Substitutions in a minibinder against an anti-sigma factor antagonist

The target was an anti-sigma factor antagonist from Pseudomonadota.

Target sequence: MTHAEVNLDRGYAVVALQGEIDLYSSPQARELILGCLEEGRPTLVDLSAVSYIDSSGVASLVEGLQKARAGGLAFALVGVSEAAMKVLQLARLDTVFDVYSGIDACPAV

Starting binder sequence: SEEDKKFIKEAVERHKRIKKVFYDLLKELAETEPMSDEEVKEILEEMRILVDEAFERAIRKYLEMKRRRQ

The predicted pose of the binder on its target:
Amino acid sequence: MTHAEVNLDRGYAVVALQGEIDLYSSPQARELILGCLEEGRPTLVDLSAVSYIDSSGVASLVEGLQKARAGGLAFALVGVSEAAMKVLQLARLDTVFDVYSGIDACPAV
Amino acid sequence: SEEDKKFIKEAVERHKRIKKVFYDLLKELAETEPMSDEEVKEILEEMRILVDEAFERAIRKYLEMKRRRQ
């Protein structure tokens, strides 16, 4: 089952995640996110099709953020559900990520 | 079984990596923003709970899949 896809849109690499992002599936998500950033691409992670995410999935997002910062690249989350936002808020991670409602709201690259 | 040993080994290794990611993030946050000892302690405990819950969920999910196969 595929939990992640990558598309290019308006200068961003858009990593679209779907379903449950947990200890089983987060390695694929992590690999795609870091790969886009290693290619030097500003990267968005689209969580709009994600039904469940826990700290293992969030850790992949944190690794992406840290990689992007090291490379001077834009990194943000789009389509974060209220439920996923609650997971981010529990560890104060909602202040760490830039979050937008969708790609139309993201800064130009 | 060998399947069980492989699963546990991988889950433990992933759990360790995830703990390091959050620990490093907390260190970074503490360096960039003034935080009281109480605030650091609270965030650390919240992170530990979230990381442990993800590991425990993975174990339960594995055991449930095995039970259904048998």

All structures and binding effects described here were computed, and none was measured.

The first mutant put histidine in place of Val21 in the binder's first helix and tryptophan in place of Ala58 in its second. The predicted effect was strongly negative. Val21 had rested against the target's Ala59, Val62 and Glu63, and Ala58 against its Leu23 and Tyr24. The mutant could not be placed with confidence, so crowding by the larger rings was only a guess.

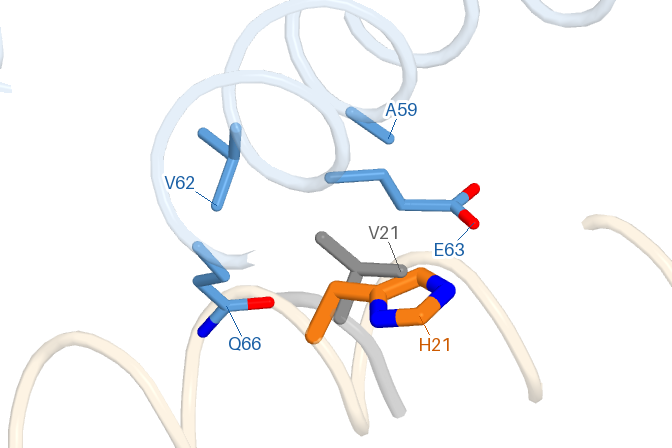
Histidine in place of Val21 near target Ala59, Val62 and Glu63, with the old side chain gray, the new one orange and target residues blue. The close-ups each come from a single predicted structure, whose polar contacts are dashed; the discussion ignores those that don't recur across predictions.

Serine in place of Arg17, leucine in place of Glu46 and aspartate in place of Leu50 were together computed to be very unfavorable. Ser17 gave up the salt bridge to target Glu63, while position 46 stayed marginal. In the second helix, Asp50 added hydrogen bonds to target Ser55 but left the target's Leu90 and Ala91, probably a poor exchange beside a nonpolar patch.

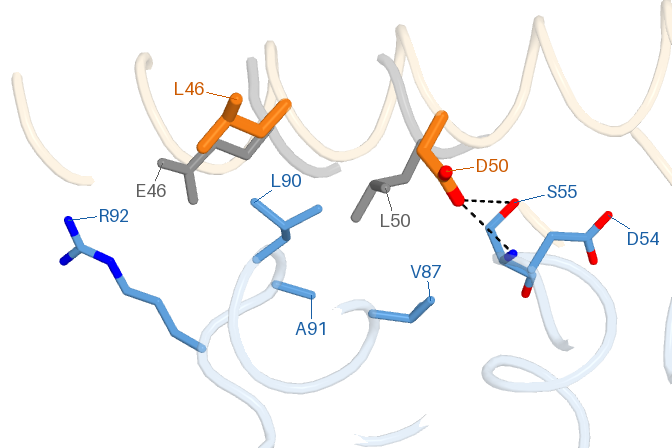
Aspartate in place of Leu50 and leucine in place of Glu46, with target Ser55, Leu90 and Ala91.

With glutamate in place of Arg17 and aspartate in place of Glu28, both in the first helix, the prediction was essentially unchanged. Position 17 lost its bridge to target Glu63 but also escaped the like charge of target Arg30, effects that may have canceled. The shorter Asp28 traded a salt bridge with target Arg69 for a hydrogen bond to target Gln66.

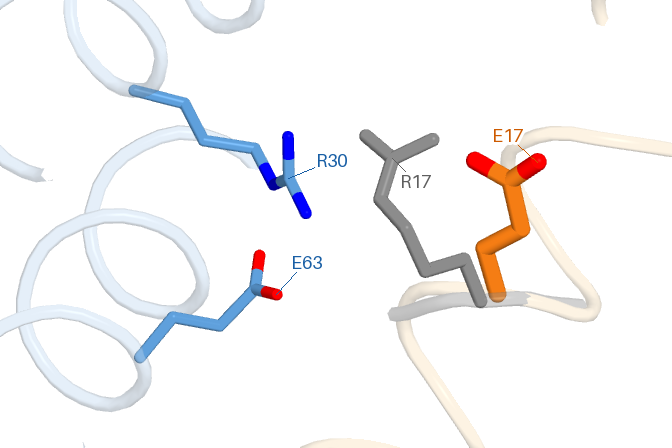
Glutamate in place of Arg17, with target Arg30 and Glu63.

Aspartate in place of Glu28 appeared again, now with leucine in place of Phe55, and was computed to be about neutral. Asp28 only grazed target Gln66, and position 55 stayed at the fringe of target Leu23. The bridge to target Arg69 thus seemed dispensable.

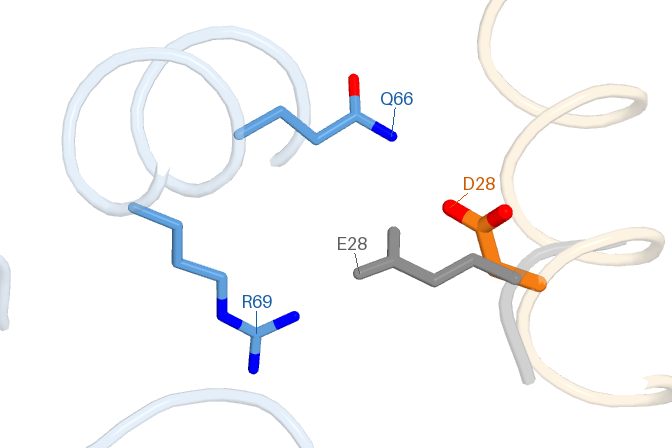
Aspartate in place of Glu28, with target Gln66 and Arg69.

For alanine in place of Val21 with methionine in place of Phe22, the predicted effect was large and negative. Ala21 no longer reached the target's Ala59 and Val62, and Met22 kept its Val58 and Ala59 but lost its Ser55 and Leu93. Both substitutions thinned the first helix's cover of a largely hydrophobic surface, a likely cause of the decline.

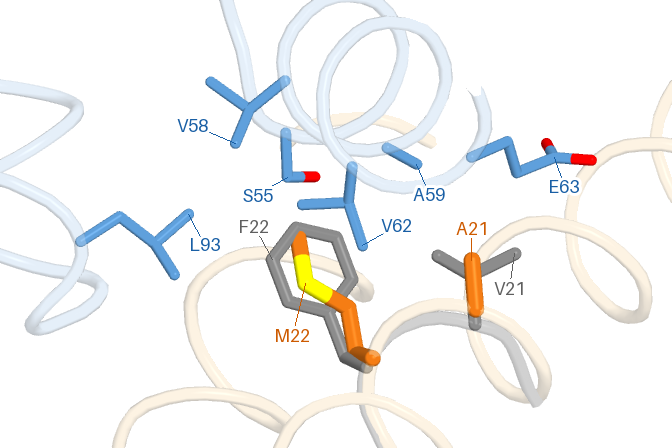
Methionine in place of Phe22 and alanine in place of Val21, with target Val58, Ala59, Val62 and Leu93.

Glutamate in place of Ala11, again with methionine in place of Phe22, was computed to be highly unfavorable. Ala11 had lain at the edge of target Leu23, where a charge might be unwelcome, and the broad Phe22 ring was gone. No reliable bound structure emerged to separate these explanations.

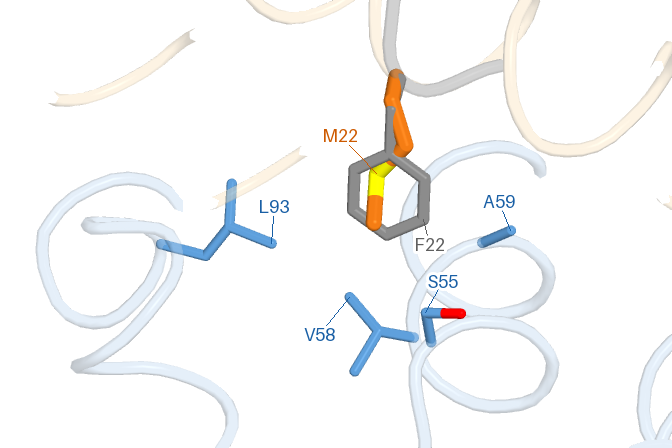
Methionine in place of Phe22, with target Ser55, Val58, Ala59 and Leu93.

The next mutant carried methionine in place of Arg14, histidine in place of Leu29 and lysine in place of Val51, and its predicted effect was sharply negative. In the first helix, Met14 still lay against the target's Leu23 and Pro27 but lacked arginine's hydrogen bond to the Leu23 backbone. The other two positions made little contact, yet the binder's Phe22 slipped off target Ala59 and Leu93, hinting at a wider shift.

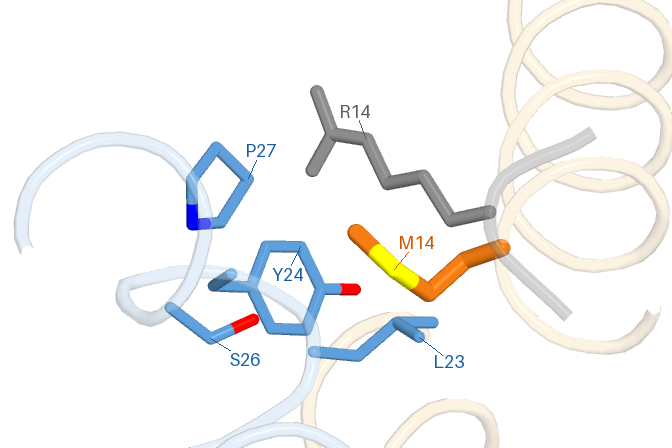
Methionine in place of Arg14, with target Leu23 and Pro27.

Isoleucine in place of Ala54, leucine in place of Lys61 and asparagine in place of Tyr62, all in the second helix, were computed to be strongly unfavorable. Ala54 had sat against target Asp54, Lys61 had paired with target Glu20 and Asp22, and Tyr62 had made a backbone hydrogen bond with target Tyr24. The mutant's placement was uncertain, although removing a positive charge from this acidic loop plausibly contributed.

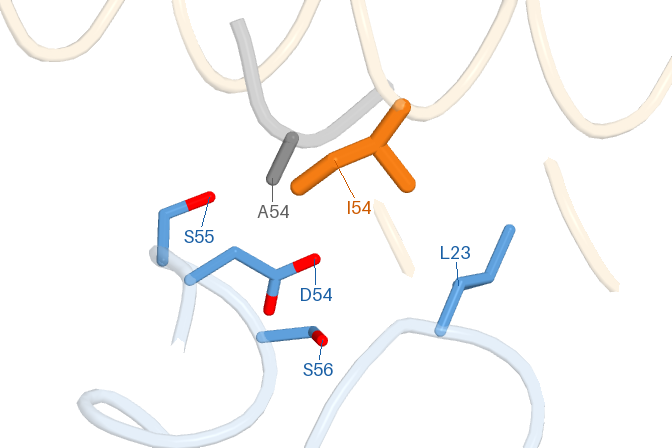
Isoleucine in place of Ala54, with target Leu23, Asp54, Ser55 and Ser56.

With glutamate in place of Arg14 and threonine in place of Ile18, the predicted effect was positive. Glu14 preserved the contacts with target Leu23 and Pro27, and added a hydrogen bond to target Ser26 and a salt bridge to target Arg30. The smaller Thr18, one turn along, kept target Ala59 but released Ser56. Better charge matching may have helped, though neither substitution was tested alone. This mutant replaced the starting design as the current lead.

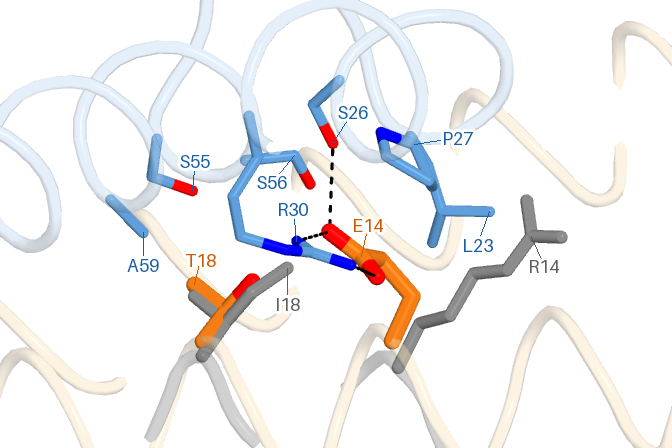
Glutamate in place of Arg14 and threonine in place of Ile18, with target Ser26, Arg30 and Ala59.

On that background, isoleucine in place of Val12, leucine in place of Phe22 and histidine in place of Tyr62 were computed to be unfavorable. Position 12 stayed clear of the target, and His62 retained the backbone hydrogen bond with target Tyr24. Suspicion fell on Leu22, which touched only target Ala59 where the aromatic ring had also reached Ser55, Val58 and Ala91.

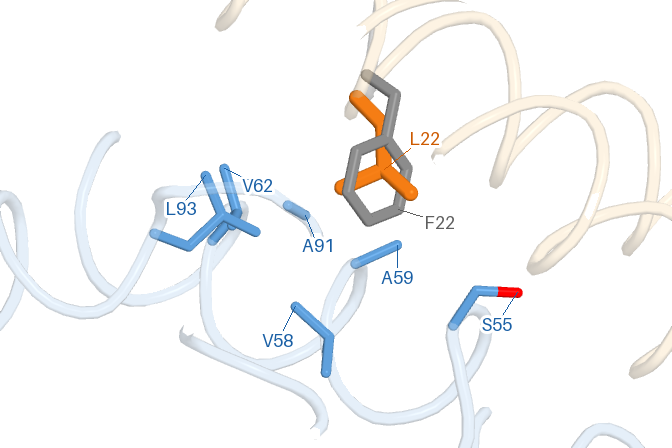
Leucine in place of Phe22, with target Ser55, Val58, Ala59 and Ala91.

Methionine in place of Leu25, glutamine in place of Glu33 and histidine in place of Glu46 had a positive predicted effect. From the first helix, the longer, flexible Met25 reached target Val62 as well as Leu93. His46 exchanged a salt bridge with target Arg92 for contact with target Leu90 and a hydrogen bond to its backbone, while Gln33, in the binder's loop, merely brushed target Thr95. Fuller cover of the hydrophobic patch was a plausible reason, and all three substitutions entered the current lead.

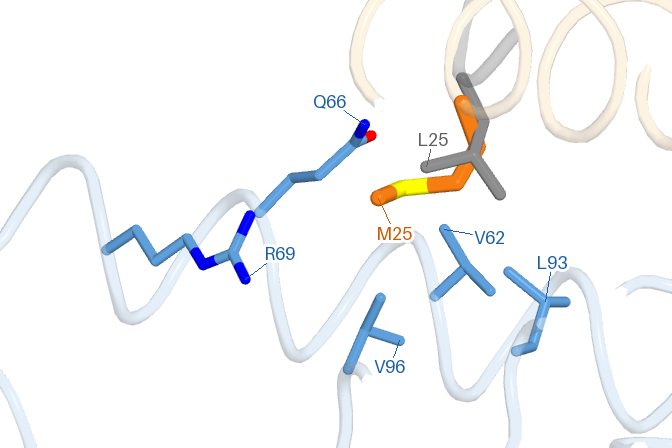
Methionine in place of Leu25, with target Val62 and Leu93.

Tryptophan in place of Ala11 and leucine in place of Arg57 were computed to be very unfavorable. Position 11 shifted its contact from target Leu23 to Tyr24. In the second helix, Leu57 still met target Tyr52 but could not form arginine's salt bridges with target Glu20 and Asp22, which probably left those carboxylates less well compensated.

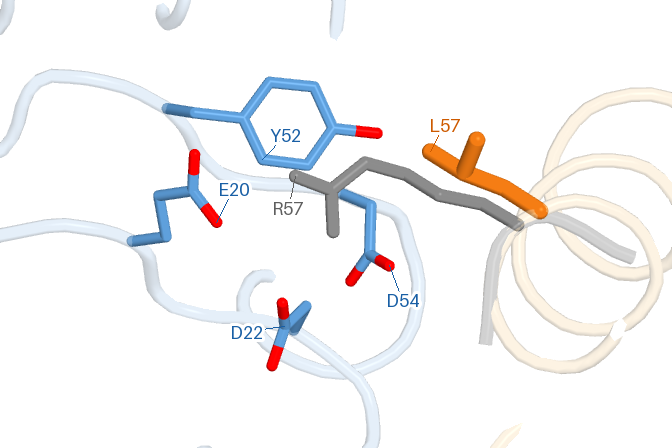
Leucine in place of Arg57, with target Glu20, Asp22 and Tyr52.

A large negative effect was predicted for valine in place of Glu14 with asparagine in place of Ala54. Val14 held on to target Leu23 but lost Pro27 and the bridge to Arg30, perhaps being too short. Asn54 added contact with target Leu23 and remained against target Asp54, where there may have been little room for it.

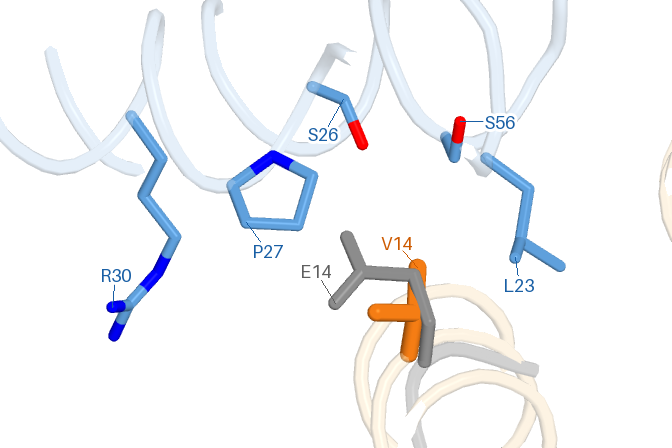
Valine in place of Glu14, with target Leu23, Pro27 and Arg30.

The mutant with leucine in place of Glu14 and alanine in place of Leu50 was computed to be unfavorable. Leu14 kept target Leu23 and Pro27, without the salt bridge. Ala50 kept its backbone hydrogen bond with target Ser55 but fell short of target Val87 and Leu90, and the binder's His46 lost its hydrogen bond too. Either substitution could have been responsible.

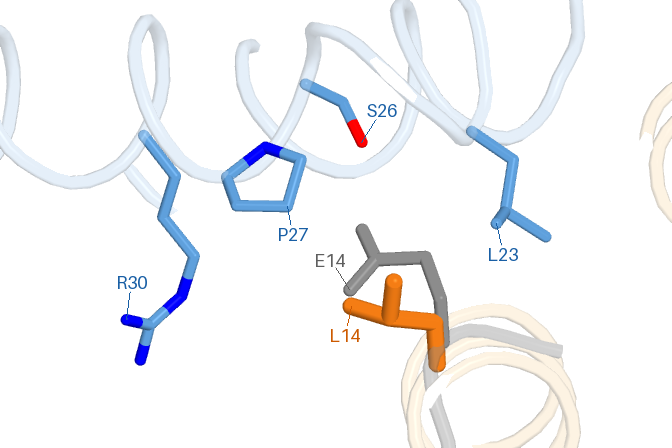
Leucine in place of Glu14, with target Leu23, Pro27 and Arg30.

Glutamine in place of Met25 and tyrosine in place of Leu50 gave a negative predicted effect. Gln25 swapped target Val62 for a hydrogen bond to Gln66. Tyr50 hydrogen-bonded to the target backbone from Ile53 to Ser55, but both it and the binder's His46 lost hold of target Leu90. The new polar contacts apparently did not repay the lost hydrophobic ones.

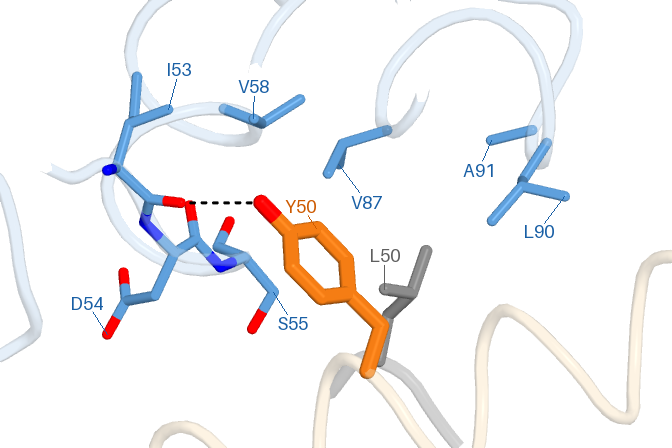
Tyrosine in place of Leu50, with target Ile53, Asp54, Ser55, Val87 and Leu90.

Isoleucine in place of Glu14 and leucine in place of Ile43 were computed to be favorable, and both were carried into the current lead. Ile14 lay against target Leu23 and Pro27, so the bridge to target Arg30 was evidently not essential. In the second helix, Leu43 met target Ala91 and Arg92 just as isoleucine had, and elsewhere the binder's Arg17 settled against target Glu63. These small changes in contact did not clearly explain the gain.

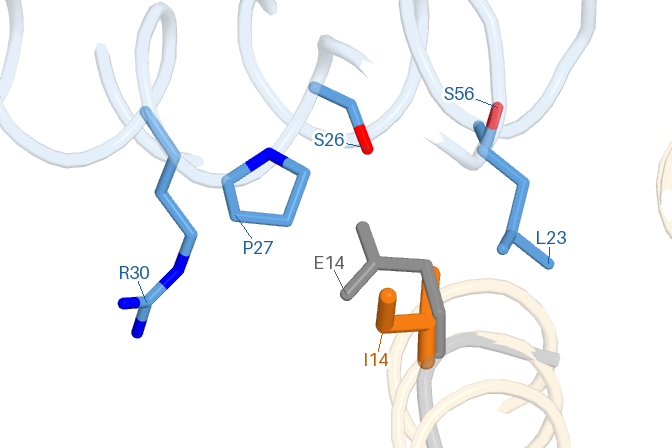
Isoleucine in place of Glu14, with target Leu23, Pro27 and Arg30.

For glutamine in place of Ala11 with tyrosine in place of Leu43, the predicted effect was strongly negative. Gln11 drew back from target Leu23. Tyr43 kept the same target partners, but the binder's Phe22 lost target Leu93 and its Arg17 drew back from target Glu63, as though the added bulk had nudged the helices.

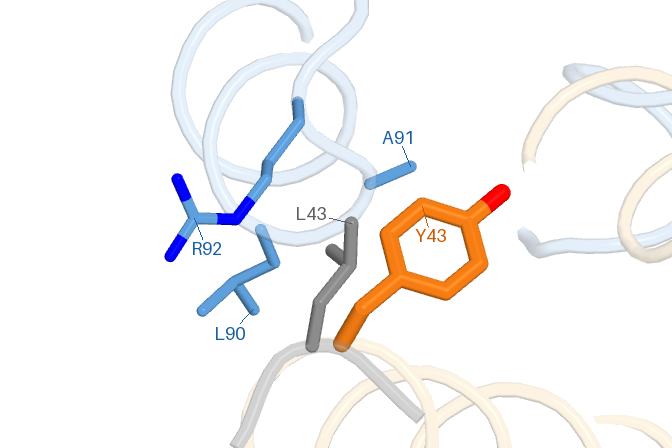
Tyrosine in place of Leu43, with target Leu90, Ala91 and Arg92.

Leucine in place of Phe22, glutamine in place of Leu29 and alanine in place of Arg68 were computed to be unfavorable. Leu22 again retained only target Ala59, and the binder's Met25 lost target Leu93. Gln29, late in the first helix, gained a hydrogen bond to the backbone of target Arg92, while position 68 stayed out of contact. The missing ring was again a likely contributor.

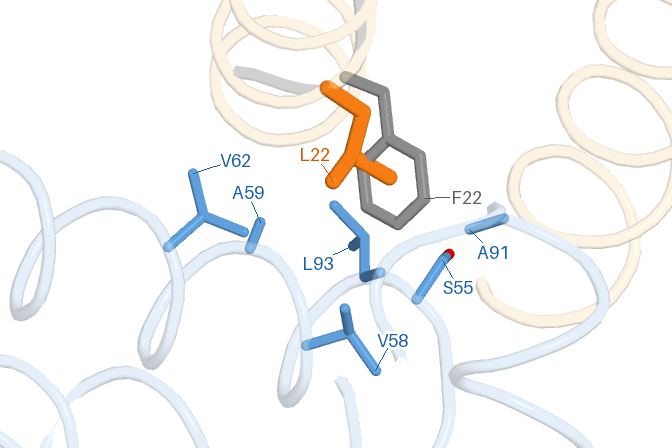
Leucine in place of Phe22, with target Val58, Ala59, Ala91 and Leu93.

Glutamine in place of Leu29, paired with glutamate in place of Thr32, had a negative predicted effect. Gln29 made the same hydrogen bond and position 32 had no stable partner, but the binder's Phe22 lost target Leu93 and its Met47 lost target Ala91. Although Leu29 had only skimmed the target, it may have supported the neighboring hydrophobic residues.

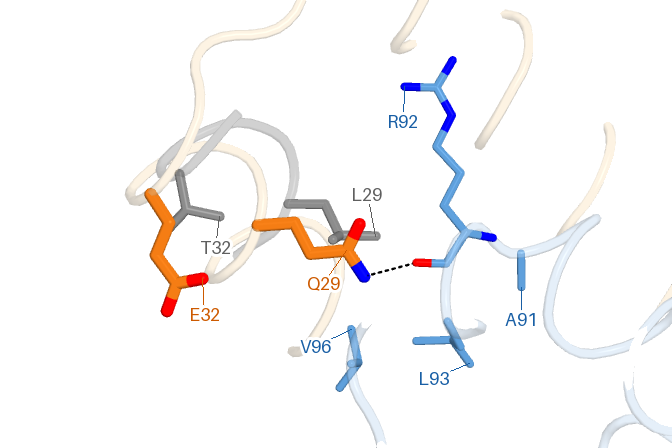
Glutamine in place of Leu29 and glutamate in place of Thr32, with target Ala91, Arg92, Leu93 and Val96.

The best design overall carried Ile14, Thr18, Met25, Gln33, Leu43 and His46. It was computed to be far more favorable than the starting binder, and its interface was modelled with confidence.

Final binder sequence: SEEDKKFIKEAVEIHKRTKKVFYDMLKELAETQPMSDEEVKELLEHMRILVDEAFERAIRKYLEMKRRRQ

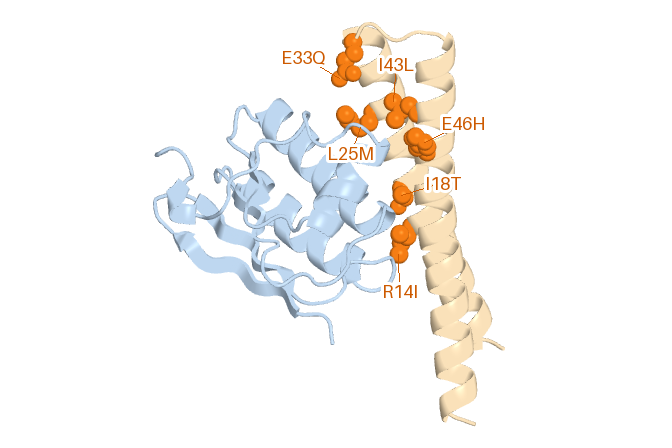
The final complex, with the target pale blue, the binder pale orange and side chains that differ from the start as orange spheres.

Since substitutions were always made in groups, preferences at single positions remained inferences. The predictions favored, above all, hydrophobic cover of the target surface formed by Val58, Ala59, Val62, Leu90, Ala91 and Leu93. On the binder, that meant valine at 21, the phenylalanine ring at 22, methionine at 25 and leucine at 50, with Leu43 and His46 alongside. At the target's acidic loop they favored the binder's positively charged Arg57 and Lys61, paired with target Glu20 and Asp22. Binder position 14 did well with isoleucine or glutamate spanning target Leu23 and Pro27, and threonine served at 18, whereas the original salt bridges from binder positions 17 and 28 appeared optional.

The predictions argued against enlarging the binder's alanines at 11, 54 and 58, replacing its Phe22 with an aliphatic side chain, or removing the positive charges that faced the acidic loop. They also disfavored mutants with polar replacements at binder positions 25, 29 or 50, where new hydrogen bonds came with a loss of hydrophobic contact.